# A nanobody against an HxlR-type helix-turn-helix protein

The surface this nanobody covers combines helices with neighboring loops, mixing hydrophobic side chains with charged and polar ones. It belongs to an HTH hxlR-type domain-containing protein from Methanobacteriaceae.

Target sequence: MAKFESNYCPVNETLKIISGKWHLLIIRDLFFGKTRFKEFKEDKPALSNKVLTECLKDLESNGLISKTNIDDSKITEYSLTEEGKRMNRILYELAMFTLEKDDTATDDESEEMTNIFKNTLNID

Starting nanobody: QWQLVESGGGLVQAGGSLRLSCTASGFTIAHFSMGWYRQTAGNEREWVAFINIFGGTSYADSVKGRFTISRDNAKNTVYLQMNSLKPEDTAVYYCAAFGPKDDYVKRYWGQGTPVTVSS

Here is the predicted structure of the unmutated complex.
Amino acid sequence: MAKFESNYCPVNETLKIISGKWHLLIIRDLFFGKTRFKEFKEDKPALSNKVLTECLKDLESNGLISKTNIDDSKITEYSLTEEGKRMNRILYELAMFTLEKDDTATDDESEEMTNIFKNTLNID
Amino acid sequence: QWQLVESGGGLVQAGGSLRLSCTASGFTIAHFSMGWYRQTAGNEREWVAFINIFGGTSYADSVKGRFTISRDNAKNTVYLQMNSLKPEDTAVYYCAAFGPKDDYVKRYWGQGTPVTVSS
Repeated sequence: MAKFESNYCPVNETLKIISGKWHLLIIRDLFFGKTRFKEFKEDKPALSNKVLTECLKDLESNGLISKTNIDDSKITEYSLTEEGKRMNRILYELAMFTLEKDDTATDDESEEMTNIFKNTLNID
Repeated sequence: QWQLVESGGGLVQAGGSLRLSCTASGFTIAHFSMGWYRQTAGNEREWVAFINIFGGTSYADSVKGRFTISRDNAKNTVYLQMNSLKPEDTAVYYCAAFGPKDDYVKRYWGQGTPVTVSS
């Protein structure tokens, strides 16, 4: 009760965790199967090593991702935690907002893209 | 070279079953959402089933309850179990991988395996 009396907005609290576009884009990448530091960078020329390191630390400290060493312990992979997977509907709605505005896609193209995102993000 | 190879297609009577396999080489499917599409002559490929990297599945309405997609990452293989087959299921079936690279929706295709369901 007291927590919701003043200066509290659940949207604001979520934005503290995903404090920049890179945080959400890394979570998206993990849903799409990227697991390694260099994979997160490959399609993001504006993302520096320092910023990516800080982003991964933020996501890990907030319990959204974890890291593990693979077999020979010289490879680090990142994965979504159960809490991190709960970001799926946020990513889905971002994608649907864009797809709704796209007048140039056919109905079949839009339906296929929606199904790809629903499946990839574990929606329904 | 990255390659997907489908197998298990053939001729089957209506009401019968087939199990399709799709084995990948040159990459591990563990990091890929995988899917099955089908195509009849003169038409675009239509989506049949998806399975994501967590094992979550989705199906086209026309196959729900009859088809089951599954994956075995250790064998680098995706399966499509097709039950209660109908003549309308006659098509060439294609395996697809959706990689974490490029534009996230680029599909890597197999060569296809033909399925004929006779009435």

Every structure and outcome here is computed, and none comes from a binding experiment. Residues are numbered sequentially along each chain, not by an antibody scheme. Substitutions are always in the binder, and each mutant is built from and compared with the incumbent, the best design so far.

## The CDR3 and CDR2 loops

What happens with Phe98Asp and Tyr104Phe in CDR3? The calculation strongly disfavors the pair and cannot place the mutant reliably. In the incumbent, Phe98 rests against target Ile116, while Tyr104 hydrogen-bonds to target Arg28, Asp29, Lys34 and Asp43. A charge beside hydrophobic Ile116 is a plausible problem, though the lost tyrosine hydroxyl may also matter.

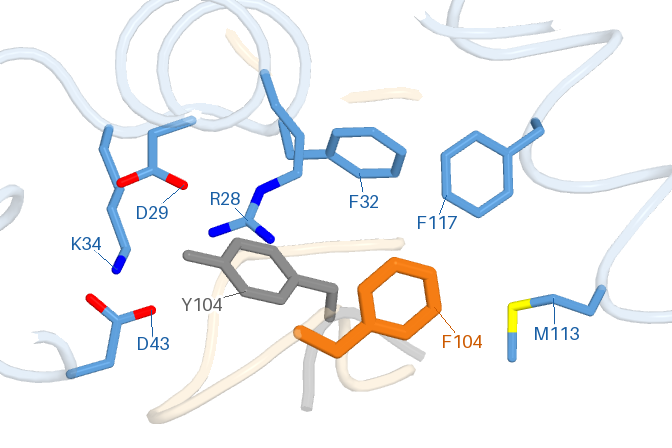
Tyr104Phe, with the old side chain in gray, the new in orange and target residues, including Arg28, Asp29, Lys34 and Asp43, in blue. The close-ups each come from a single predicted structure, whose polar contacts are dashed; the text goes by what most predictions agree on, which may be fewer bonds.

How do Phe50Trp and Asn52Gly in CDR2 fare alongside Gly99Met in CDR3? They are heavily disfavored, and the mutant's position is uncertain. Phe50 normally lies against target Asn115, Ile116 and Asn119, Asn52 hydrogen-bonds to target Asn119 and Asn122, and Gly99 grazes target Phe32. Added bulk and lost hydrogen bonds could both contribute.

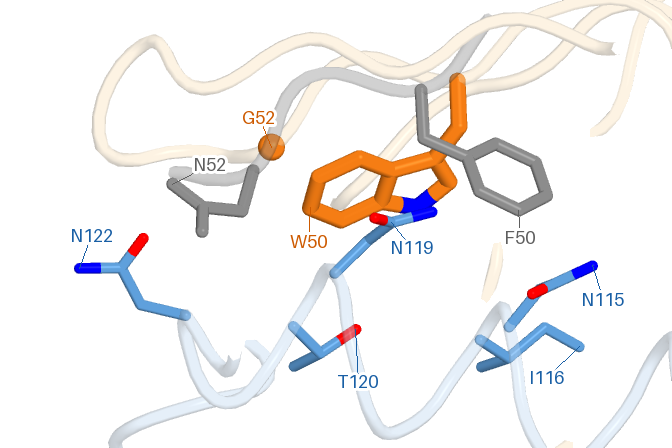
Phe50Trp and Asn52Gly beside target Asn115, Ile116, Asn119 and Asn122.

What about Pro100Met, Asp102Gly and Tyr104Lys, all in CDR3? This mutant is strongly favored and becomes the incumbent. The binder shifts: where Pro100 met target Gly33 and Lys34, Met100 lies against target Arg28 and Phe32. Gly102 skims a surface that Asp102 never steadily reached, and Lys104 gives up the tyrosine's hydrogen bonds. Flexible methionine and compact glycine may let the loop settle better, but their effects cannot be separated from the lysine's.

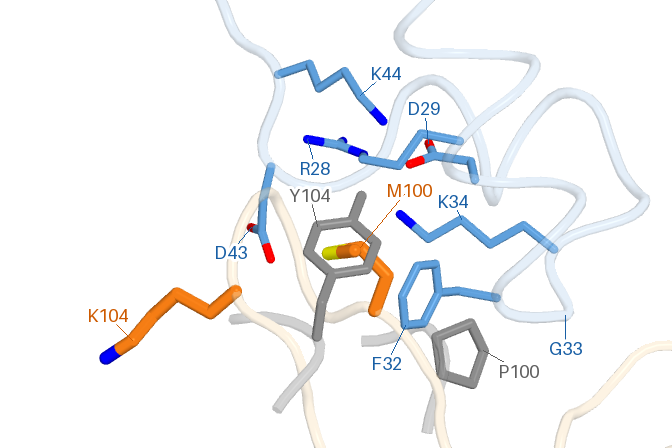
Tyr104Lys and Pro100Met with target Arg28, Phe32, Lys34 and Asp43.

How does CDR2 respond to Asn52His, Ile53Val and Phe54Trp? The calculation disfavors them by a wide margin. His52 trades hydrogen bonds with target Asn119 and Asn122 for bonds to the backbone of target Phe31 and Thr120. Residue 53 moves from target Phe31 to Gly33, and Trp54 reaches target Leu80 but leaves Asn122. The larger rings may displace the loop.

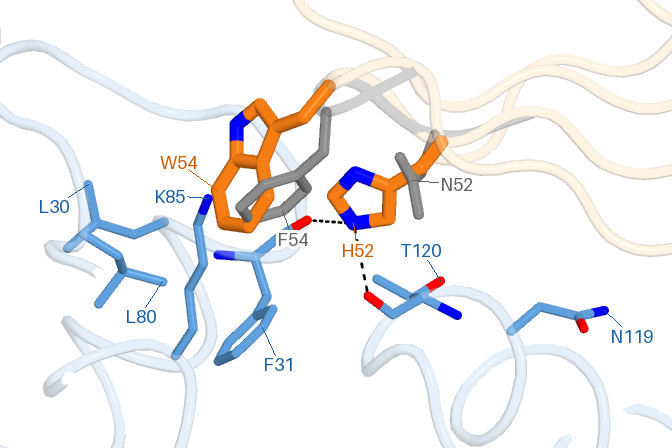
Phe54Trp and Asn52His near target Phe31, Leu80 and Thr120, with the old binder laid onto the new pose.

What do Asn52Ala, Met100Asp and Arg107Ala do across the two loops? They are sharply disfavored, leaving no dependable model of the complex. The mutant removes the hydrogen-bonding amide of Asn52, the nonpolar side chain beside target Phe32, and the salt bridge from Arg107 to target Glu112. Any of these losses could matter.

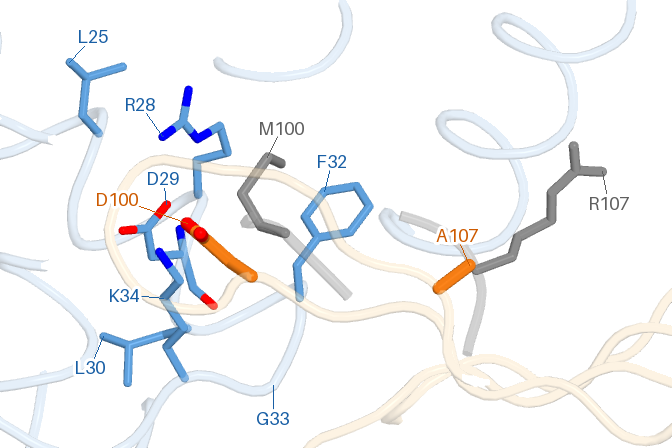
Met100Asp and Arg107Ala laid onto the earlier design's pose, with target Arg28, Asp29 and Phe32.

Where do Ile51Pro in CDR2 and Lys101Leu in CDR3 lead? To a strongly disfavored mutant. Residue 51 still only brushes target Asn119, and Leu101 contacts target Asp43 more fully than lysine did, so local contacts explain little. Proline may distort the CDR2 backbone, since neighboring Asn52 loses its hydrogen bond to target Asn122.

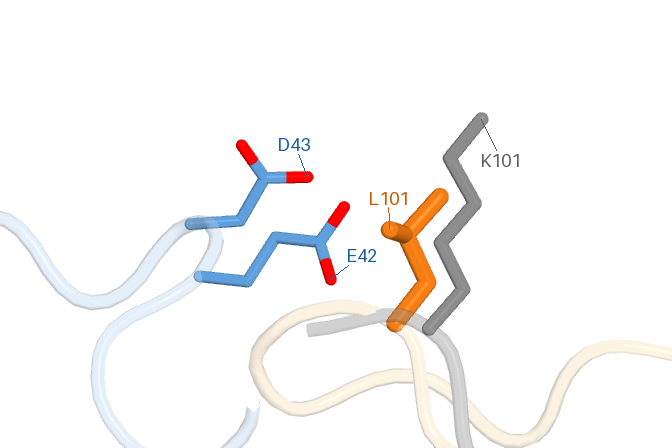
Lys101Leu beside target Glu42 and Asp43.

Do Asp103Pro and Arg107Lys in CDR3 make a difference? The calculation has no real preference, so the incumbent stays. Lys107 preserves the salt bridge to target Glu112, suggesting that either positive side chain serves. Pro103 drops the aspartate's salt bridge to target Arg28, while binder Gly102 gains a backbone hydrogen bond to target Asp43.

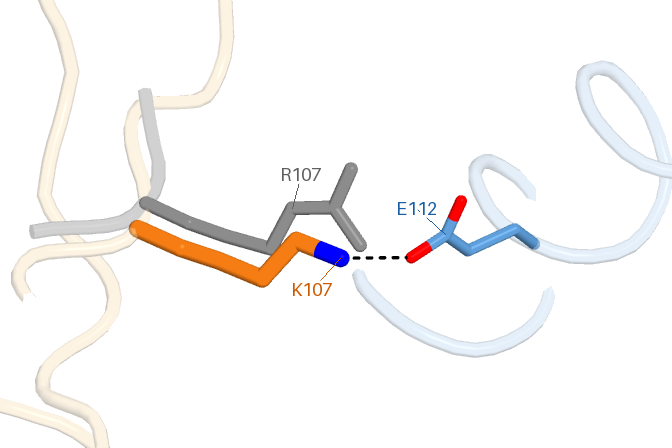
Arg107Lys facing target Glu112.

What follows from Phe54Asn in CDR2 with Met100Ile in CDR3? The pair is heavily disfavored. Asn54 loses the ring's contacts with target Phe31 and Lys85. Ile100 retains target Arg28 and Phe32 and adds Lys34, yet binder His31 loses its backbone hydrogen bond to target Gly33. Either the missing ring or isoleucine's branched shape might unsettle the fit.

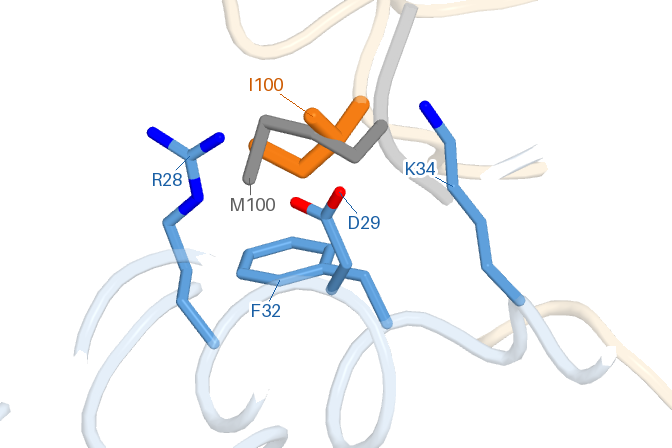
Met100Ile among target Arg28, Asp29, Phe32 and Lys34.

## CDR1 and its neighboring loops

How are Ser33Tyr in CDR1 and Gly56Asp in CDR2 received? The calculation strongly disfavors them. Despite its size, Tyr33 makes less contact with target Thr120 than serine did. Asp56 gains contact with target Asn122, but CDR1 loses contacts with target Phe32 and Gly33. Tyrosine may be too large for this spot.

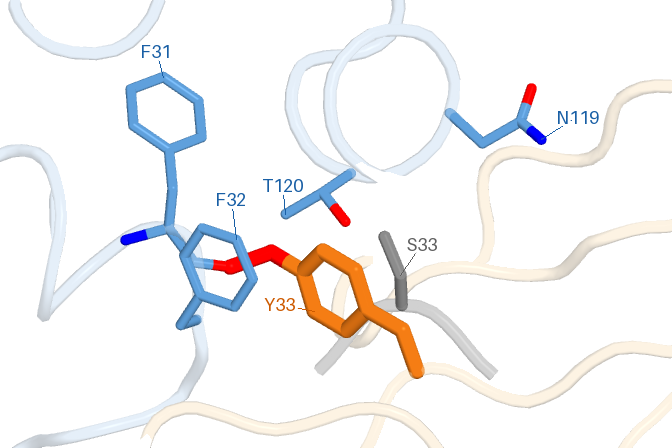
Ser33Tyr near target Phe31, Phe32, Asn119 and Thr120.

What if Phe50Tyr joins Lys101Tyr and Asp103Trp? The mutant is neither favored nor disfavored, and is not kept. Tyr50 keeps target Asn119 and adds Asn115, Tyr101 leans on target Asp43, and Trp103 exchanges the salt bridge with target Arg28 for contact with Leu25. The extra aromatic surface brings no net predicted gain.

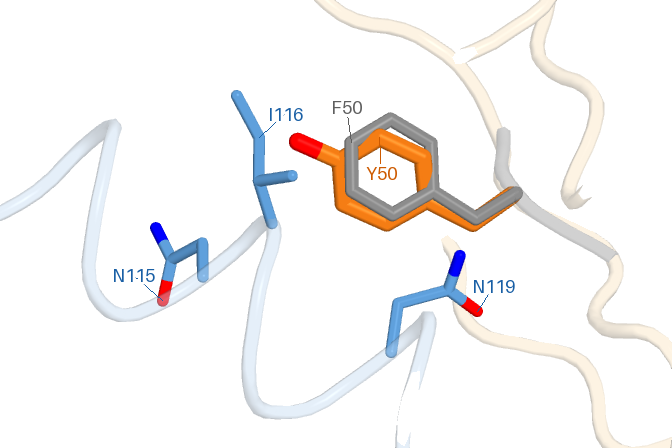
Phe50Tyr with target Asn115, Ile116 and Asn119.

And Ser58Thr in CDR2 with Phe98Ile in CDR3? The calculation favors this pair, and both carry forward. Thr58 keeps serine's hydrogen bond to target Asn119 and now nestles against both Asn115 and Asn119, plausibly through its extra methyl group. Residue 98 stays hydrophobic but switches from target Ile116 to Phe32. In the binder framework, Tyr37 regains a hydrogen bond to target Glu112.

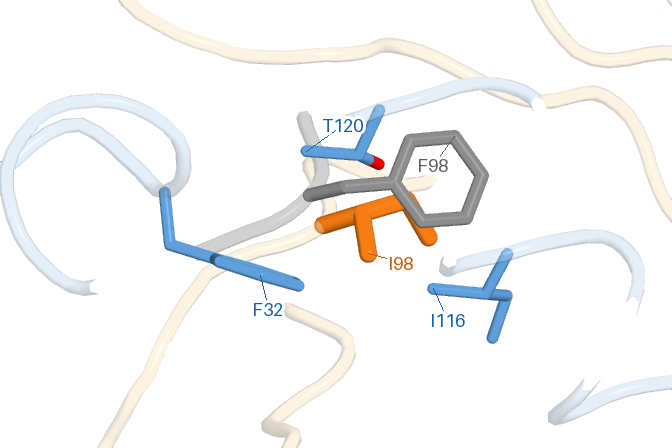
Phe98Ile among target Phe32, Ile116 and Thr120.

Do Phe54Gln and Lys101Gln shift the balance? The result is about even, and the incumbent holds. Gln54 replaces ring contacts at target Phe31 and Lys85 with a hydrogen bond to target Asn122, while Gln101 loses the salt bridge that lysine now makes with target Asp43. Gains and losses may cancel.

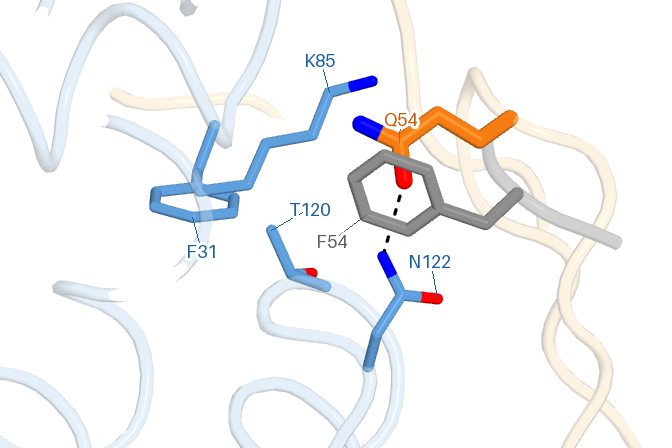
Phe54Gln beside target Phe31, Lys85 and Asn122.

How does Phe54Asn behave when paired with Phe32Tyr in CDR1? The calculation is essentially indifferent, and neither is retained. Asn54 only grazes target Asn122, while binder Tyr32 keeps target Gly33 and adds target Phe32. The ring at 54 thus looks dispensable, which casts suspicion on Met100Ile in the earlier pairing, although the incumbent has since changed.

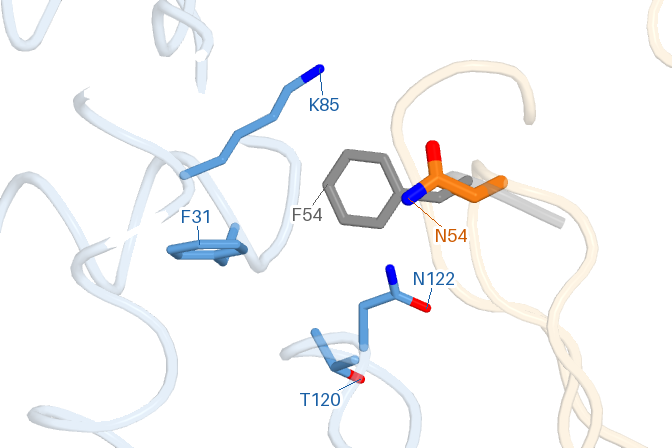
Phe54Asn with target Phe31, Lys85, Thr120 and Asn122.

What comes of Ser33Val and Gly56His? They are favored by the calculation, giving a new incumbent. Val33 stays against target Thr120 without serine's hydrogen bond. His56 keeps glycine's backbone hydrogen bond to target Asn119 and adds close contact with Asn119 and Asn122. Valine may fit where tyrosine did not, and histidine may cover these amides better than aspartate, but neither is tested alone.

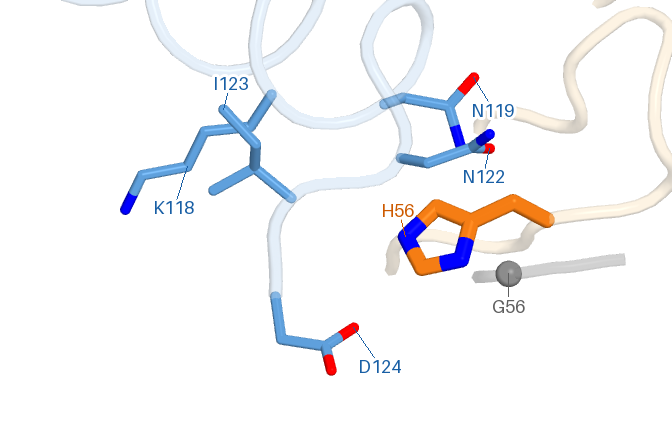
Gly56His near target Lys118, Asn119, Asn122 and Asp124.

## The helix bearing target Glu112 and Ile116

What is the effect of Phe50Val in CDR2 with Arg107Tyr in CDR3? This mutant is disfavored. The smaller Val50 holds on to target Asn119 but no longer reaches Asn115 or Ile116. Tyr107 offers target Glu112 a hydrogen bond in place of a salt bridge. Reduced coverage of the helix and the missing charge are both plausible costs.

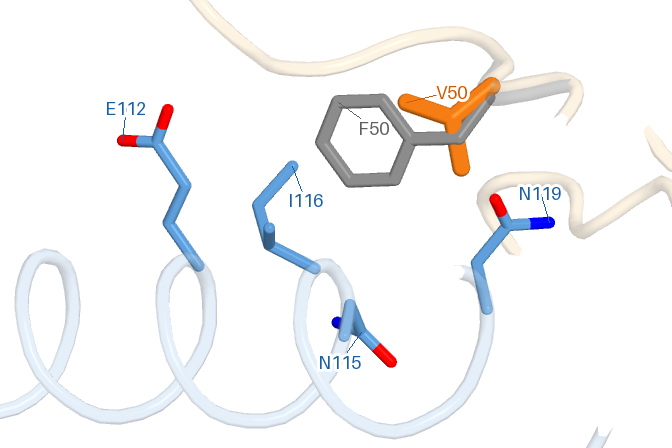
Phe50Val alongside target Glu112, Asn115, Ile116 and Asn119.

## The whole interface

The best design carries Ser33Val, Gly56His, Ser58Thr, Phe98Ile, Pro100Met, Asp102Gly and Tyr104Lys. The calculation strongly favors it over the start and models its interface with confidence.

Its sequence: QWQLVESGGGLVQAGGSLRLSCTASGFTIAHFVMGWYRQTAGNEREWVAFINIFGHTTYADSVKGRFTISRDNAKNTVYLQMNSLKPEDTAVYYCAAIGMKGDKVKRYWGQGTPVTVSS

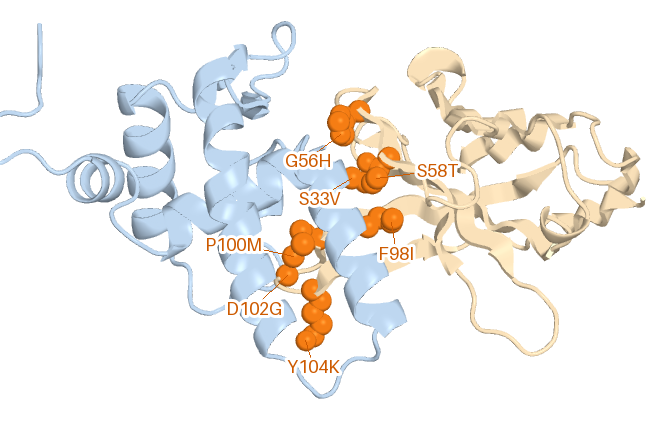
The final complex, with the target pale blue, the binder pale orange and side chains that differ from the start as orange spheres.

Because substitutions come in groups, the lessons for single positions are inferences. Around target Asn119 and Asn122, the predictions favor hydrogen bonding combined with close packing: asparagine at binder position 52, histidine at 56, threonine at 58 and phenylalanine or tyrosine at 50. Every mutant that replaces Asn52 is strongly disfavored.

They also favor nonpolar side chains along the helices, with binder Val33 on target Thr120, Ile98 and Val105 on target Ile116, and Met100 on target Arg28 and Phe32. Target Glu112 is best met by a positive charge at binder position 107, supported by framework Tyr37.

Binder positions 54, 101 and 103 appear more forgiving, and 104 need not touch the target. The predictions argue against aspartate at 56, 98 or 100, proline at 51, tyrosine at 33 and tryptophan at 50 or 54.